# Nanobody variants against an ABM domain-containing protein

Target sequence: MIFEIAHIQIKPATHAAFEAAVTQAVPLFQRARGCESMRLERSIENGDAYRLVVGWTTLEDHTVHFRGSDDFQAWRALVGEFFAAPPQVEHMNTVVTGF

Starting nanobody sequence: QVQLVESGGALVQPGGSLRLSCAASGFTSRIGVMRWYRQAPGKEREWVAAILVIGGITTYEDSVKGRFTISRDDARNTVYLQMNSLKPEDTAVYYCAAVTITSPDWDSWSDFEIHWGQGTQVTVSS

The target was an ABM domain-containing protein from Pseudomonadota, possibly one domain of a longer chain. The site was mostly helical, spanning target residues Ala16 to Arg31 and Arg67 to Phe82, with Phe83 and Pro87 in an adjoining loop. The starting nanobody placed CDR1 against target Gln24, Ala77 and Leu78, laid CDR2 across both stretches, and ran CDR3 along the surface from Arg67 to Pro87. Residues are numbered sequentially along each chain, not by an antibody scheme.

All structures and binding outcomes here were predicted by computation, and none was measured. Each variant was built from, and compared with, the best design so far, called the incumbent.

1. W109F, in CDR3, scored below the starting design. Binder Trp109 had rested against target Arg76, Gly80, Phe83 and Pro87, whereas with phenylalanine the complex could not be modelled reliably. The smaller ring may have filled this largely nonpolar patch less well in the starting loop. Tryptophan was retained.

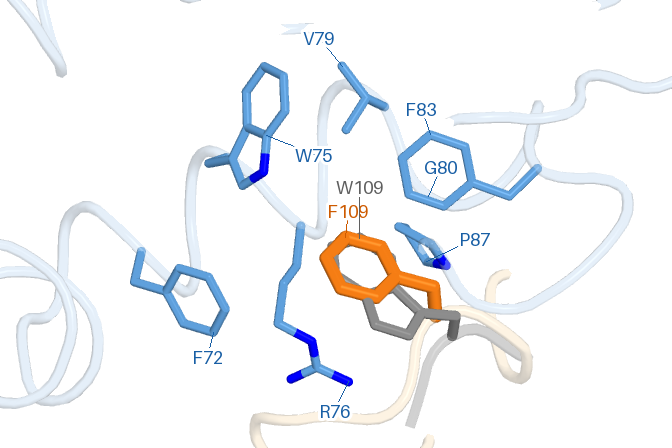
W109F is shown beside target Arg76, Phe83 and Pro87, with the old side chain gray, the new one orange and target residues blue. In every panel, a dashed line is a polar contact in that particular model; the text follows the consensus of the predictions, so the two can differ.

2. W106P, also in CDR3, gave a far higher predicted affinity and became the incumbent. Binder Trp106 had covered target Arg67, Gly68, Phe72 and Gln73, of which proline kept only Arg67 and Phe72. Elsewhere, binder Arg30 gained a salt bridge to target Asp70, the binder's Pro104 backbone hydrogen-bonded to target Gln73, and binder Trp109 reached target Phe72. Removing bulk or restricting the backbone may have let the loop settle more favorably.

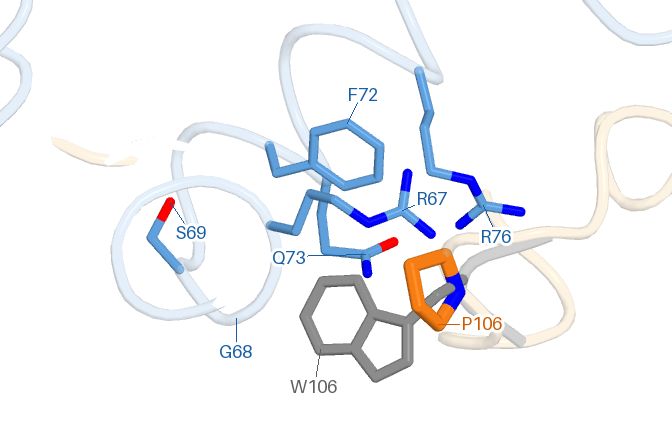
W106P is shown with target Arg67, Gly68, Phe72 and Gln73.

3. R30S in CDR1, with P106S and W109F in CDR3, was computed to be strongly unfavorable and was discarded. The substitutions removed the arginine paired with target Asp70, replaced the proline beside target Arg67 and Phe72, and shrank the ring against target Phe83 and Pro87. No dependable binding geometry emerged, and the loss could not be assigned to any one change.

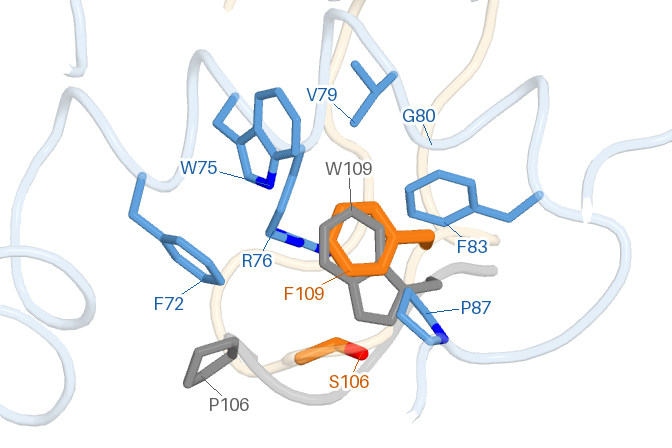
W109F and P106S are shown near target Phe72, Arg76, Phe83 and Pro87.

4. G32H, in CDR1, scored above the incumbent and was carried forward. Binder Gly32 had only grazed target Ala77, while histidine packed against it, plausibly filling space that glycine left empty. Binder Arg35 also gained contact with target Phe82, and framework Trp47 shifted from target Gln24 toward Ala17 and Ala20. Target Gln24 lost its hydrogen bond with binder Arg35 and its packing with binder Ala50, so the benefit may have reflected a wider adjustment.

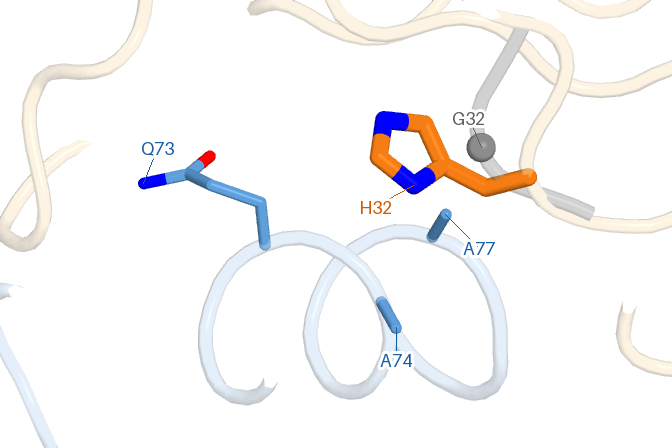
G32H is shown with target Gln73, Ala74 and Ala77.

5. V33A and R35K in CDR1, with A50G in CDR2, were far inferior by the score and were not kept. Binder Val33 had packed against target Ala77 and Leu78. Binder Arg35 had hydrogen-bonded to the target's Leu78 backbone, formed a salt bridge with Glu81 and leaned on Phe82, while the binder's Ala50 backbone had bonded to target Gln24. The replacements made only glancing contacts. Lysine preserved the charge but lacked arginine's flat hydrogen-bonding group, though its share of the loss was not isolated.

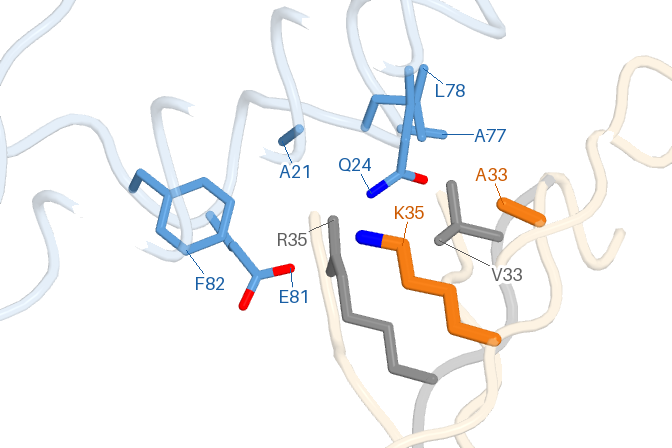
R35K and V33A are shown with target Gln24, Ala77, Leu78 and Glu81.

6. W109F, now alongside His32 and Pro106, again had a lower predicted affinity. Binder Trp109 had spanned target Arg76, Val79, Gly80, Phe83, Pro86 and Pro87, but phenylalanine held only Phe83 and Pro87. From this loop the smaller ring apparently could not reach the helix as well, and the incumbent stood.

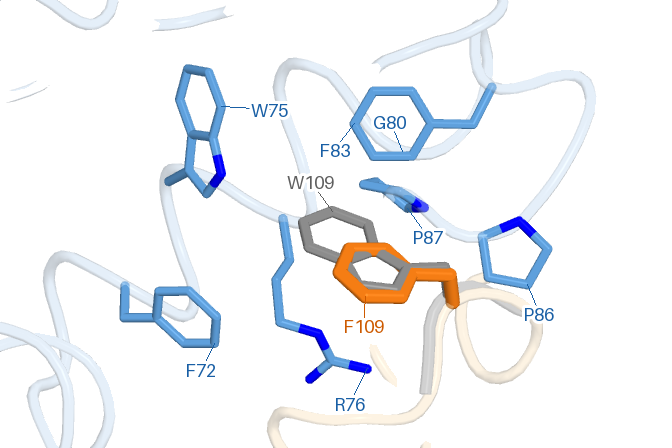
W109F is shown with target Arg76, Gly80, Phe83, Pro86 and Pro87.

7. V33F, in CDR1, was expected to reduce affinity sharply, so valine stayed. Phenylalanine touched the same target residues, Ala77 and Leu78, but the surrounding contacts changed. Binder Arg35 left target Phe82, binder Trp47 moved from target Ala17 to Gln24, and binder Ala50 lost its backbone hydrogen bond. The ring was probably too large to fit without displacing its neighbors.

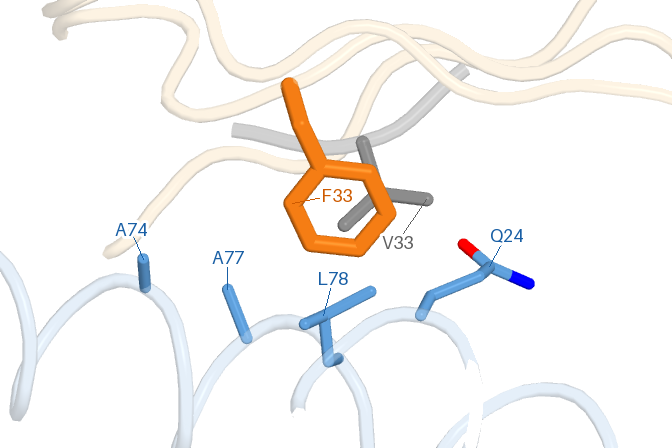
V33F is shown with target Gln24, Ala74, Ala77 and Leu78.

8. R30N, in CDR1, scored far below the incumbent and was dropped. Binder Arg30 had paired with target Asp70 in variant 2, but it had no persistent target contact in this incumbent, and asparagine made none either. The contacts did not explain the loss.

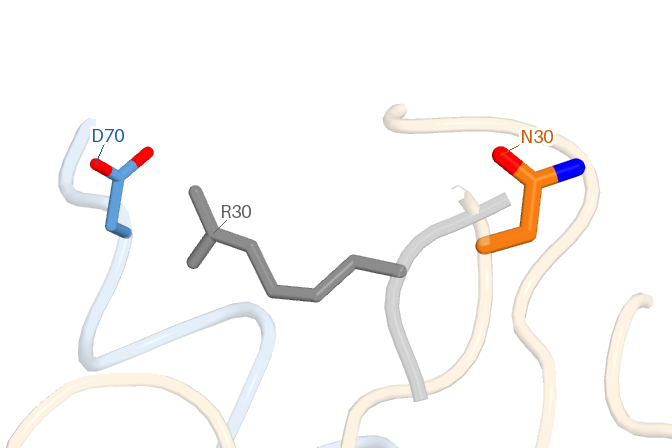
R30N is shown with target Asp70.

9. D107T, in CDR3, left the predicted affinity about the same and was not adopted. Binder Asp107 had formed a salt bridge with target Arg67, whereas threonine found no stable partner. The bridge from binder Asp111 to target Arg76 also disappeared. These charge pairs may have contributed little overall, as is common when water competes for them.

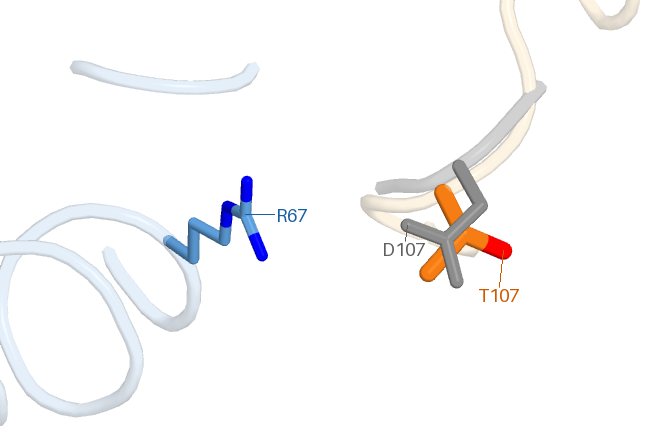
D107T is shown with target Arg67.

10. R35Y, A50R and D107L, one in each CDR, were computed to be highly unfavorable and were set aside. The original residues had engaged target Leu78, Glu81 and Phe82 from position 35, Gln24 from position 50 and Arg67 from position 107. The variant could not be placed on the target with confidence. Lost charge pairing and crowding at binder position 50 were both possible causes.

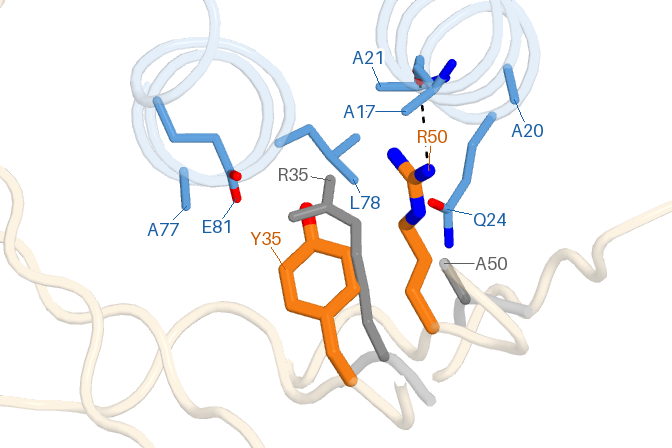
R35Y and A50R are shown with target Ala20, Gln24, Leu78 and Glu81.

11. H32F, in CDR1, was inferior by the score, and histidine remained. Phenylalanine extended the packing from target Ala77 to Gln73 and Ala74, but binder Thr59 lost target Ala20, and binder Asp111 lost its bridge to target Arg76. The smaller, more polar histidine may have suited this spot better, despite touching less of it.

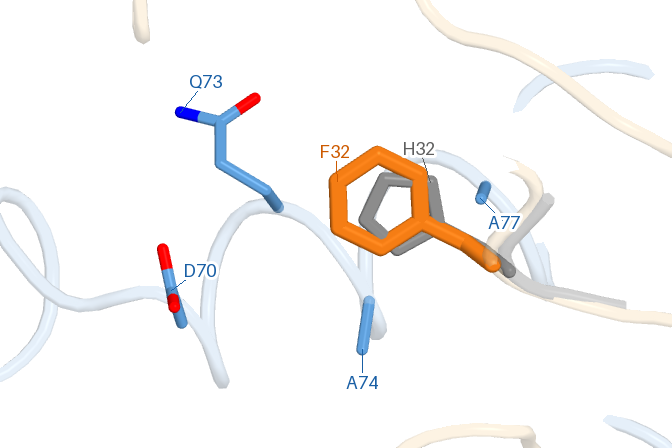
H32F is shown with target Asp70, Gln73, Ala74 and Ala77.

12. P106S, D107T and W109F, all in CDR3, together scored above the incumbent and replaced it. Binder Thr107 gave up the salt bridge and took over proline's packing against target Arg67 and Phe72. The binder's backbone hydrogen bond to target Arg76 passed from Asp105 to Ser106. Binder Phe109 lay among target Phe72, Trp75, Arg76, Val79, Gly80, Phe83 and Pro87, and framework Tyr37 gained a hydrogen bond to target Glu81. Since W109F alone had scored lower and D107T alone had been neutral, the substitutions probably cooperated, with a rearranged loop seating the smaller ring. P106S was never tested alone.

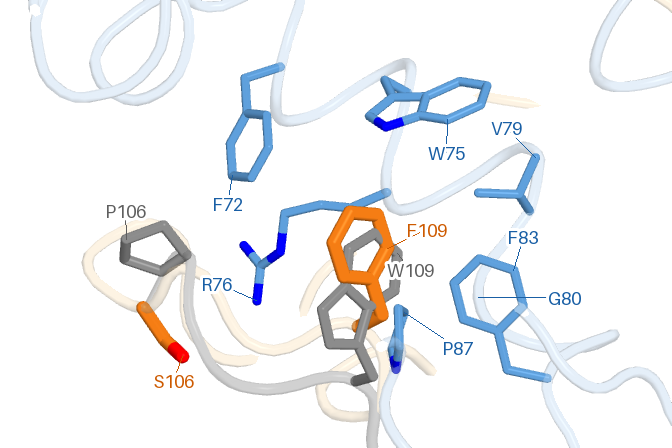
W109F and P106S are shown with target Phe72, Trp75, Arg76, Val79 and Phe83.

13. D105N, in CDR3, scored about level with the new incumbent, which was retained. Neither aspartate nor asparagine held a consistent contact with the target, suggesting that the charge at this position mattered little.

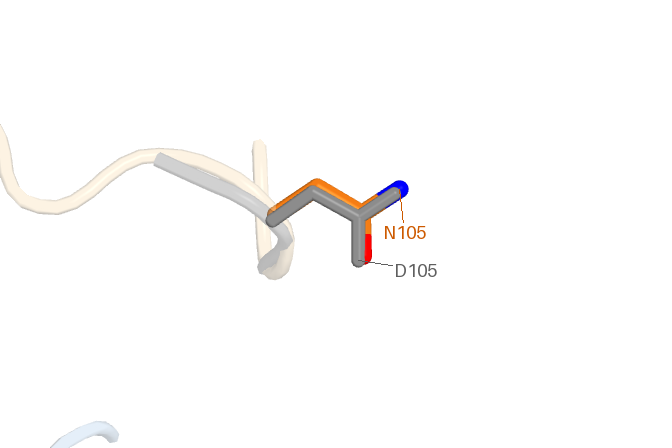
D105N is shown with no target residue close enough to be drawn.

14. R35Y alone, in CDR1, gave a far lower predicted affinity and was rejected. Binder Arg35 had engaged the target's Leu78 backbone, Glu81 and Phe82, and with tyrosine no trustworthy arrangement was found. A neutral, rigid ring cannot reproduce that salt bridge, which may explain the result. This substitution could also have accounted for the loss in variant 10.

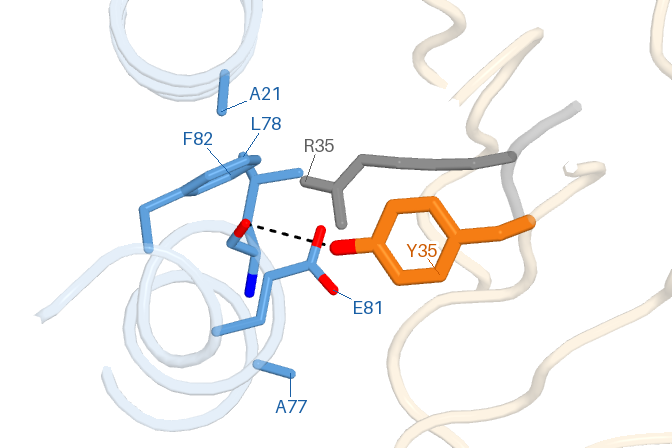
R35Y is shown with target Leu78, Glu81 and Phe82.

15. V99A, near the start of CDR3, was expected to reduce affinity greatly, and valine was kept. Both side chains packed against target Ala77, so the contacts offered no clear explanation. Valine's extra methyl groups may have filled space there or supported the base of the loop.

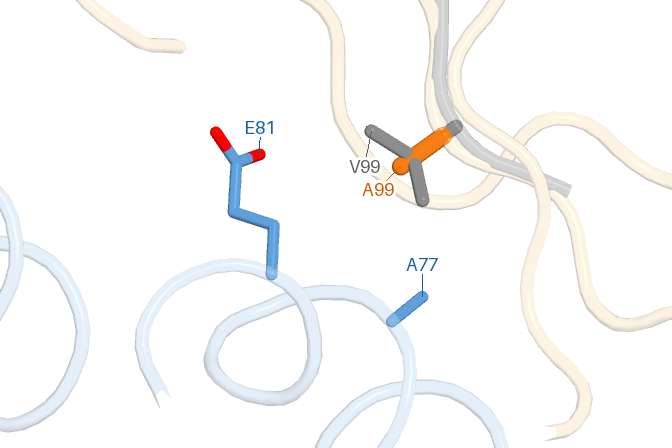
V99A is shown with target Ala77 and Glu81.

16. H32V, in CDR1, scored far below the incumbent. Binder His32 had by now covered target Gln73, Ala74 and Ala77, while valine merely brushed Ala77. Binder Arg35, Tyr37 and Trp47 also lost their respective contacts with target Phe82, Glu81 and Ala16. The short, branched side chain apparently could not stand in for a ring lying along the helix, and it was not adopted.

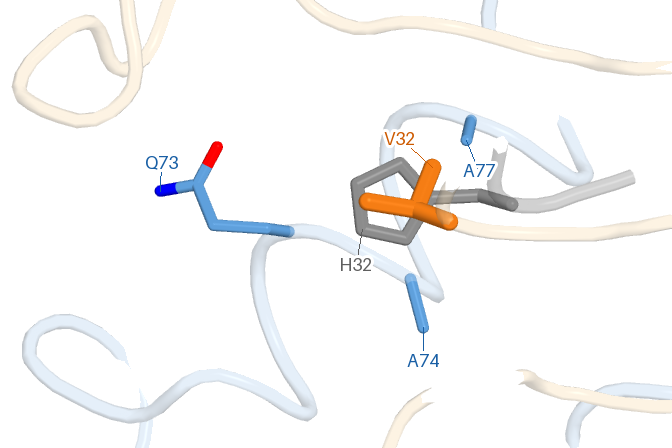
H32V is shown with target Gln73, Ala74 and Ala77.

The best design overall was variant 12, which carried G32H, P106S in place of the earlier W106P, D107T and W109F. It scored far above the starting nanobody, and its interface was predicted with confidence.

Final nanobody sequence: QVQLVESGGALVQPGGSLRLSCAASGFTSRIHVMRWYRQAPGKEREWVAAILVIGGITTYEDSVKGRFTISRDDARNTVYLQMNSLKPEDTAVYYCAAVTITSPDSTSFSDFEIHWGQGTQVTVSS

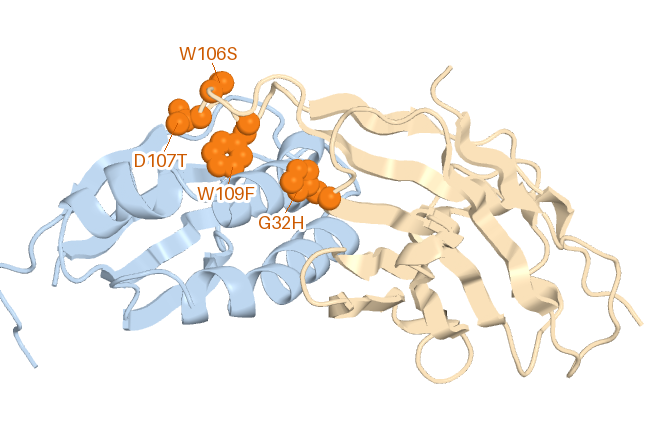
The whole final complex is shown with the target pale blue, the binder pale orange and the side chains that differ from the start as orange spheres.

The predictions favored a binder that fitted closely around target Ala77 and Leu78, with histidine at binder position 32 and valines at 33 and 99. Histidine outscored glycine, phenylalanine and valine, while enlarging Val33 or trimming Val99 carried a large computed cost. Beside this patch, they favored arginine at binder position 35 to engage the target's Leu78 backbone, Glu81 and Phe82. Binder Trp47 and CDR2 covered the other helix around target Ala20 and Gln24.

In CDR3, the predictions favored backbone hydrogen bonds to target Arg76, made by binder Ser103, Ser106 and Ser108, and a compact residue against target Arg67 and Phe72. Binder position 109 set an aromatic ring against target Phe83 and Pro87, with phenylalanine coming out ahead only alongside Ser106 and Thr107. The negative charges at binder positions 105 and 107 appeared dispensable. The changes to avoid, by these predictions, were replacing binder Arg35, resizing the valines that face target Ala77, shrinking binder Trp109 on its own, and giving up binder Arg30, whose computed importance was not evident from its contacts.